The site on the bacterial regulatory protein RecX poses a problem of mixed chemistry. Aromatic and aliphatic side chains lie exposed along its helices, interspersed with glutamines, arginines and aspartates. A binder, here a nanobody, has to cover the greasy surface while accommodating the polar groups around it.

Target sequence: MTEEEPSYAQALQKAFRALAARDRSEREIRTRLKTGKFDDATVDSVVKRLYELGYLDDVAVARRWVRNLAVERLMSDRRIGVRLSDRGLDREVIRASLEEVRREISEAAAVRKILRREIGRTPLPAGTKERQKMVRRLMGLGFPPEAVFDNIREIGNEEEDIP

Starting nanobody: QVKLQQSGGGLVQPGGSLRLSCAASESVFRIPQMGWYRQAPGNQRELVATIILIPIILYADSVKGRFTISRDNAKNTVYLQMNNLEPGDTAVYYCNLIFLARPGRFSDYWGQGTQVTVSS

The predicted pose of the binder on its target:
């Protein structure tokens, strides 16, 4: 595919417009070009060129997405993984990005922040309706059982009352 | 902060010519694309001409042969020479610059727009 063919130039223009609008994975770029009815050879040539120039970088995009989802939105690894997989990131990239961010904020720490935001330090004694509801909610958000139960058992017993 | 300053435009008779220019207020590294868009009332903004990864140039079919895009890299300026203007070319013309902000992350700047009116 020559760089001067109208189809190639049109596909490049569409790709740059998409990349200027927001972070995109390679798969998202490929999908947009195929939706634009560019043939596979044109799409492959554009994607190859963008990688050669450093204009596509799934690792860098994954790091930014994972950080936002884990730190700002307090999402579980399970939910983040589904979200990023749906956006075309491969499993190894997702796994590595999650490992990196979880050195900054563990899933247990995320659950603690959610609880403090929603119920403060209100104890949730075993056998209560309130505890069962919160466990279901946090488990439904995809957090591992250890992160959920440890935090629920510890709430109200924390030593952060020291002035 | 980088701003795009447009100049040129105005009112012209059919068949006339205008030259638009658009300059960046400061240097920006790695500018893979500079181009021109236009928007007439009630219509979506559409691509007119763009320079992509020099030397690739793309024109909209409706302006091919009449418009010429060029770029002065030393001044970070893009020009649009518009010849044989028609009433259908009446629109607000916007310049756009796309640059690499971070690995895998692009951003763009838009000019303020300049009115081109071709009297019928």
């Amino acid at each position: 595919m020559t760089e001067e063919e109208p189809s190639y130039a049109q596909a490049l223009q569409k790709a740059f417009r998409a990349l200027a609008a927001r972070d995109r994975s390679e798969r998202e770029i490929r999908t947009r070009l195929k939706t634009g009815k560019f043939d596979d050879a044109t799409v492959d040539s554009v994607v190859k060129r963008l990688y050669e120039l450093g204009y596509l970088d799934d690792v860098a995009v994954a790091r930014r997405w994972v950080r936002n989802l884990a730190v700002e939105r307090l999402m579980s690894d399970r939910r983040i993984g589904v979200r990023l997989s749906d956006r075309g990131l491969d499993r190894e990239v997702i796994r590595a990005s999650l490992e990196e961010v979880r050195r900054e904020i563990s899933e247990a720490a995320a659950v603690r922040k959610i609880l403090r935001r929603e119920i403060g330090r209100t104890p949730l004694p075993a056998g209560t309706k309130e505890r069962q509801k919160m466990v279901r909610r946090l488990m439904g958000l995809g957090f591992p059982p250890e992160a959920v139960f440890d935090n629920i058992r510890e709430i109200g017993n924390e030593e952060e009352d020291i002035p | 902060q980088v701003k795009l300053q447009q100049s040129g435009g105005g009112l012209v008779q059919p068949g006339g010519s205008l030259r638009l220019s658009c300059a960046a207020s400061e240097s920006v590294f790695r500018i893979p694309q500079m181009g021109w868009y236009r928007q007439a009332p009630g219509n979506q903004r559409e691509l007119v001409a763009t320079i992509i990864l020099i030397p690739i140039i793309l024109y909209a079919d409706s302006v091919k042969g009449r418009f010429t895009i060029s770029r002065d890299n030393a001044k970070n300026t893009v020009y649009l020479q518009m010849n044989n203007l028609e009433p259908g070319d009446t629109a607000v013309y916007y310049c756009n610059l796309i640059f690499l902000a971070r690995p895998g992350r692009f951003s763009d700047y838009w000019g303020q727009g300049t009115q081109v009116t071709v009297s019928s």

Residues are numbered sequentially along each chain, with no antibody numbering scheme. Every structure and binding effect described here is predicted by computation, not measured.

The first step makes two swaps in CDR2, I56L and L58F. Binder I56 lies against target E3, Y8 and A9, and binder L58 against target A9, Q10 and Q13. The pair is predicted to diminish binding sharply. No reliable bound structure emerges, so there are no new contacts to read. This helical surface may be particular about shape, but either swap could be responsible.

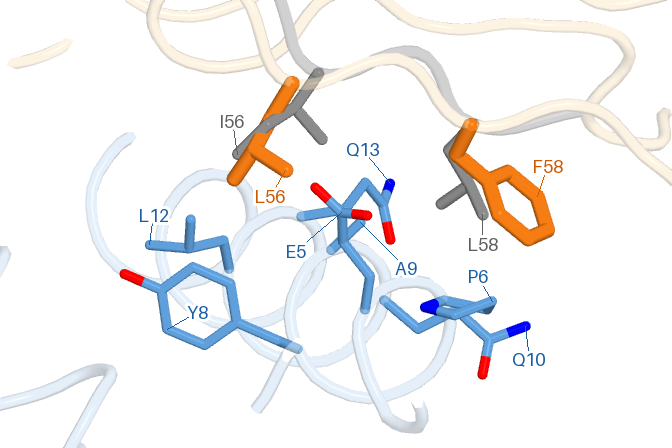
I56L and L58F near target Y8, A9, Q10 and Q13, with old side chains gray, new ones orange and target residues blue. Only one of the repeated predictions is pictured each time, with dashes for its possible hydrogen bonds; the description keeps to bonds found in a majority of the models.

Again from the starting design, D108A removes a CDR3 carboxylate that forms a salt bridge with target R17 and touches A20. The modelled interaction gets much weaker. The nanobody's placement becomes uncertain, which suggests that this version of the design leans on that charge pair.

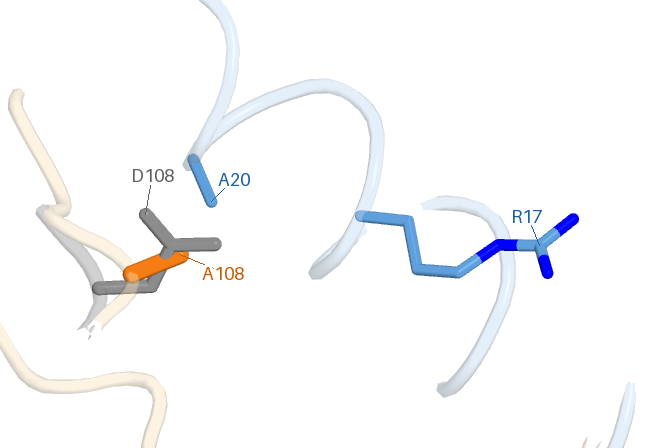
D108A beside target R17 and A20.

Next door in CDR3, S107A replaces a serine that only grazes target A20. This is predicted to boost binding greatly, and the variant becomes the running best. A107 has no lasting contact with the target, so contacts do not explain the gain. An effect on the loop's own conformation is one possibility.

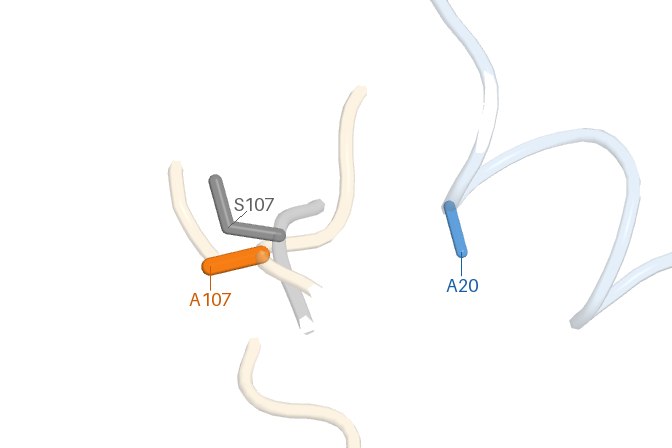
S107A near target A20.

The following step combines P32Q, L58F and D108E. Binder P32, in CDR1, rests on target F16 and Y55, L58 covers target A9, Q10 and Q13, and D108 pairs with target R17. Predicted binding falls far below the running best. The complex cannot be modelled with confidence. A polar glutamine may suit the aromatic rings poorly, though L58F also recurs from the first step.

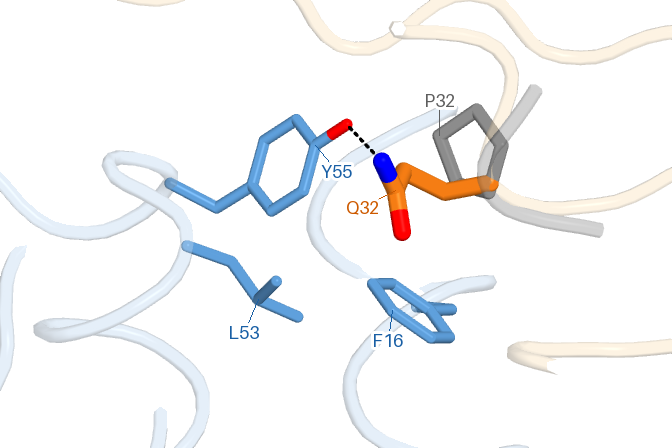
P32Q among target F16, L53 and Y55.

L53F and I98V come together. Binder L53, in CDR2, nestles among target L12, F16, L53 and Y55, while CDR3's I98 touches target F16. With both swaps, the modelled interaction gets far weaker. Again no dependable arrangement is found. The ring might crowd its neighbours or the valine might fall short of F16, and this step cannot separate the two.

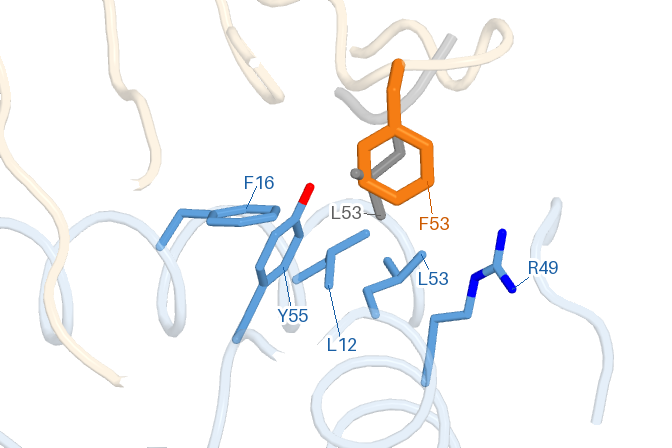
L53F with target L12, F16, R49, L53 and Y55.

L53N puts an amide of roughly leucine's size into the same hydrophobic cluster. It is predicted to diminish binding severely. N53 loses steady hold of the target, and binder I52 parts from target Q13. Size alone is evidently insufficient, and the cluster probably needs a nonpolar partner.

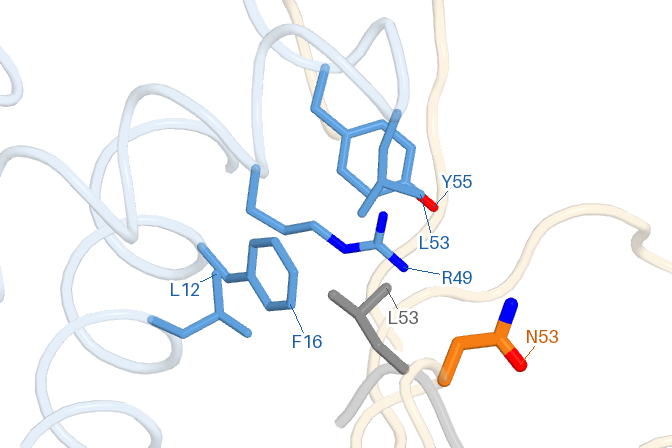
L53N with target L12, F16, R49, L53 and Y55.

In CDR3, L100V shortens a side chain lying on target Y55, and D108E lengthens the acid paired with target R17. The result is a much weaker modelled interaction. V100 still reaches Y55 and E108 keeps the salt bridge, but its contact with A20 is gone. Binder N96 loses its hydrogen bond to R17 while binder Y37 gains one. Keeping the charge pair is not enough, perhaps because its surroundings rearrange.

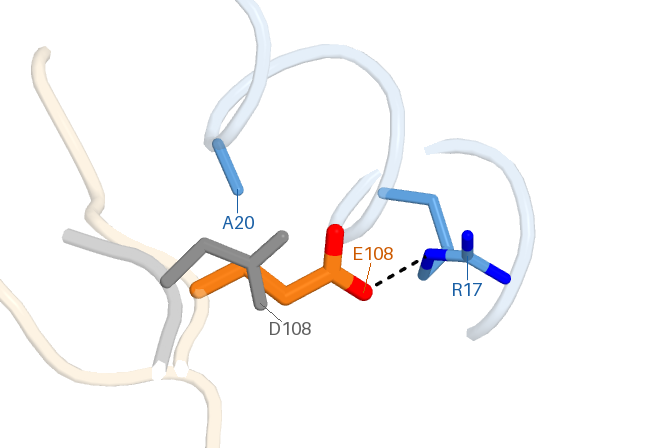
D108E beside target R17 and A20.

Another step pairs I54D with F106L. CDR2's I54 has no consistent target contact, whereas CDR3's F106 sits among target F16, L19, A20 and Y55 and shares a backbone hydrogen bond with L19. Together they are predicted to boost binding, and both join S107A in the running best. L106 preserves all those contacts, and D54 stays clear of the target. New hydrogen bonds link binder Q33 to target Q13 and the backbones of binder G104 and target G54. Leucine may seat the loop better, or aspartate may suit an exposed position, but neither swap is tested alone.

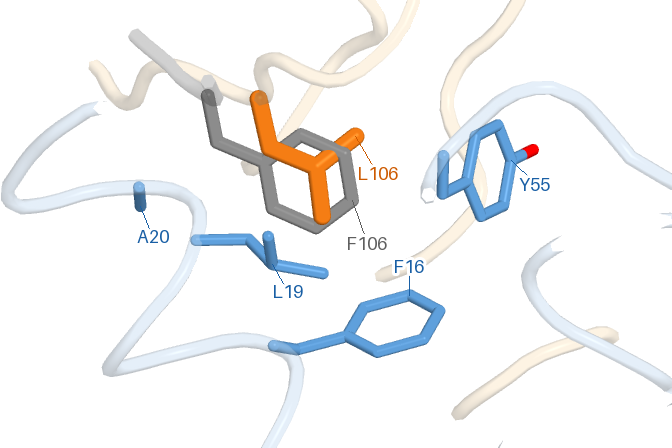
F106L among target F16, L19, A20 and Y55.

I31V, R105G and D108A are then applied together. CDR1's I31 does not engage the target, and D108 pairs with target R17. CDR3's R105 forms a salt bridge with target D23, touches R22 and hydrogen-bonds to the backbone of L19 and A21. The modelled interaction gets weaker. V31 and G105 make no persistent contact, and A108 merely brushes A20. Losing two salt bridges at once is a plausible cause.

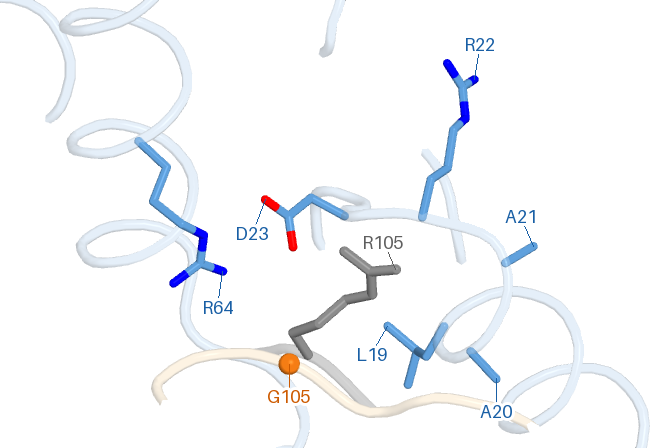
R105G near target L19, A20, A21, R22 and D23.

L106W places the largest side chain where leucine meets target F16, L19, A20 and Y55. The swap is predicted to diminish binding substantially. Tryptophan touches the same residues but loses the backbone hydrogen bond to L19, and binder Q33 and L47 let go of target Q13. Its bulk probably displaces the loop.

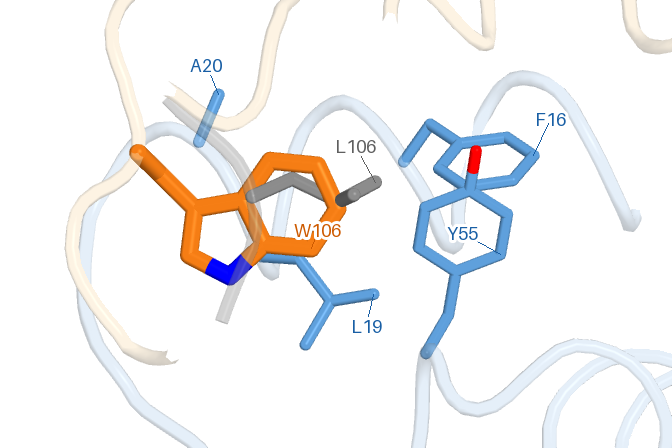
L106W among target F16, L19, A20 and Y55.

The next swaps are L53H and I98L. Binder L53 now contacts target L12, F16 and L53, and binder I98 contacts target F16 and R17. Here the modelled interaction weakens. H53 retains only target L53, and L98 only F16. New salt bridges, from binder D54 to target R49 and binder R102 to target D23, apparently fail to repay the lost packing. This agrees with L53N, although I98L may contribute.

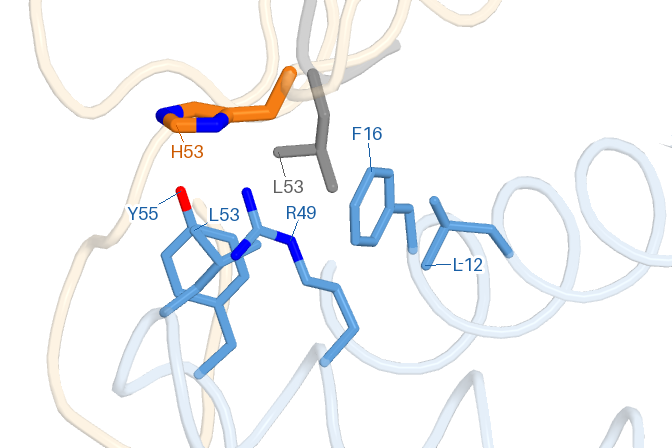
L53H with target L12, F16, R49, L53 and Y55.

P103V accompanies L106F, a return to the original ring. CDR3's P103 hydrogen-bonds through its backbone to target R64, and L106 occupies the patch between target F16, L19, A20 and Y55. Binding is predicted to diminish steeply. V103 keeps its bond and adds contacts with target D57 and A60, and F106 matches leucine's contacts. However, the backbone bond between binder G104 and target G54 disappears. Since earlier designs accommodate F106, the loss of proline's rigidity may matter too.

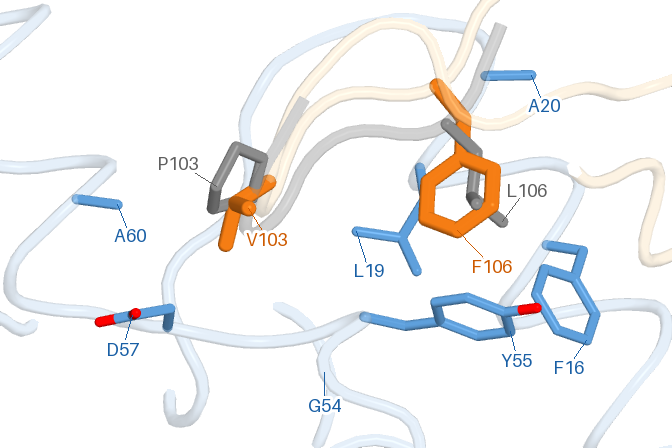
P103V and L106F with target F16, L19, A20, Y55, D57 and A60.

R102G removes a CDR3 arginine that lies against target R64, positive charge beside positive charge. Predicted binding is essentially unchanged, and the running best stands. G102 skims target G54, while binder R105 now sits near R64 and loses its hydrogen bonds to target L19 and A21. The repulsion may simply have moved.

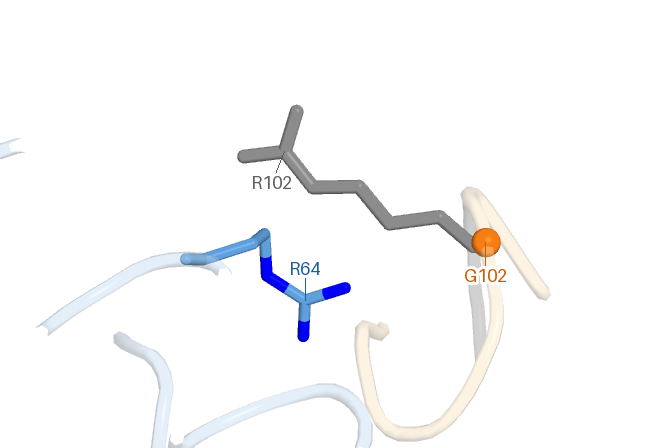
R102G beside target R64.

R30N, I52L and D108A form the next step. CDR1's R30 touches target Y55 and hydrogen-bonds to it and to the backbone of target L53. CDR2's I52 lies on target L12, Q13 and F16, and D108 still pairs with target R17. The modelled interaction gets stronger, and all three swaps enter the running best. N30 keeps both interactions with Y55, L52 trades L12 for A9, and binder I98 picks up target A20 as A108 nearly leaves it. The R17 salt bridge is therefore dispensable in this setting, despite the earlier results with D108A. Better seating along the helix could compensate, but no single swap can take the credit.

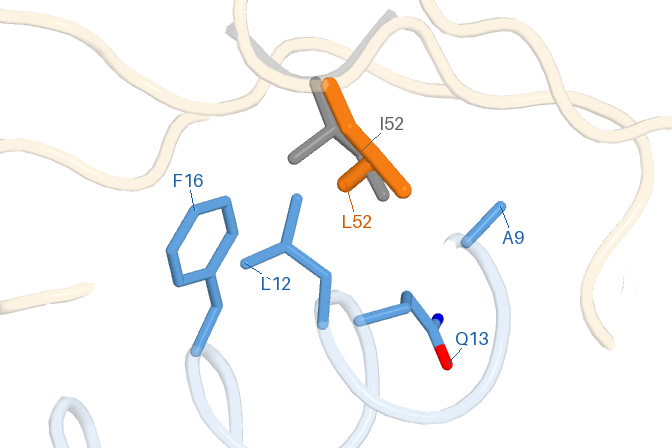
I52L with target A9, L12, Q13 and F16.

L58G, G104P and R105H alter both CDR2 and CDR3. Binder L58 covers target A9, Q10 and Q13, G104 bonds to the backbone of target G54, and R105 holds target L19, R22 and D23. These swaps are predicted to diminish binding drastically. No trustworthy complex results. Glycine has no side chain to pack, proline cannot donate a backbone hydrogen bond, and histidine is shorter than arginine and mostly neutral, so any of them could contribute.

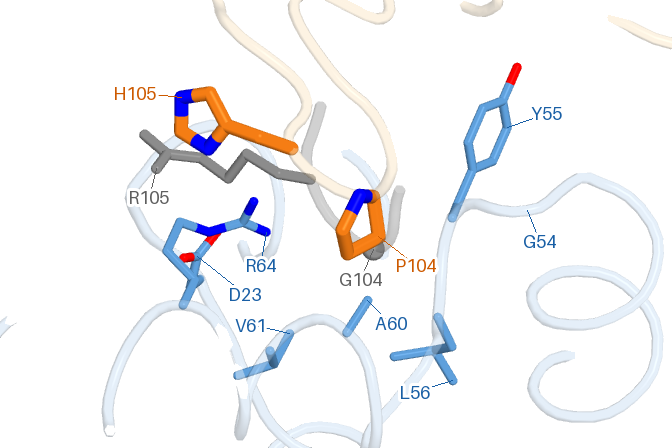
G104P and R105H near target D23, G54, Y55 and R64.

The best design overall carries R30N, I52L, I54D, F106L, S107A and D108A. It is predicted to bind far more strongly than the starting nanobody, with a confidently modelled interface.

Final sequence: QVKLQQSGGGLVQPGGSLRLSCAASESVFNIPQMGWYRQAPGNQRELVATILLDPIILYADSVKGRFTISRDNAKNTVYLQMNNLEPGDTAVYYCNLIFLARPGRLAAYWGQGTQVTVSS

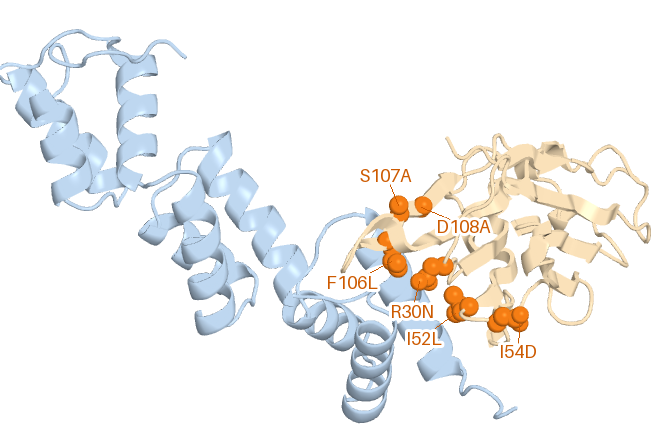
The final complex, with the target pale blue, the binder pale orange and side chains that differ from the start as orange spheres.

For this target, the predictions favor moderately sized nonpolar side chains around its F16 and Y55, supplied by binder P32, L52, L53, I98, L100 and L106. Binder I56 and L58 extend that cover along the helix from target Y8 to Q13. At the edges, the favored design has hydrogen bonds from binder N30 to target Y55 and from binder Y37 to target Q13, and a salt bridge from binder R105 to target D23. In CDR3 it keeps P103 and G104, whose backbones engage target R64 and G54, and has alanine at 107.

The clearest things to avoid are a polar residue at binder position 53 and tryptophan at 106. Changes at 58, 103, 104 and 105 also fare poorly in the models, though only in combinations. The arginine at 102 appears optional, and an acid at 108 should be removed with caution, since its predicted value depends on the rest of the design.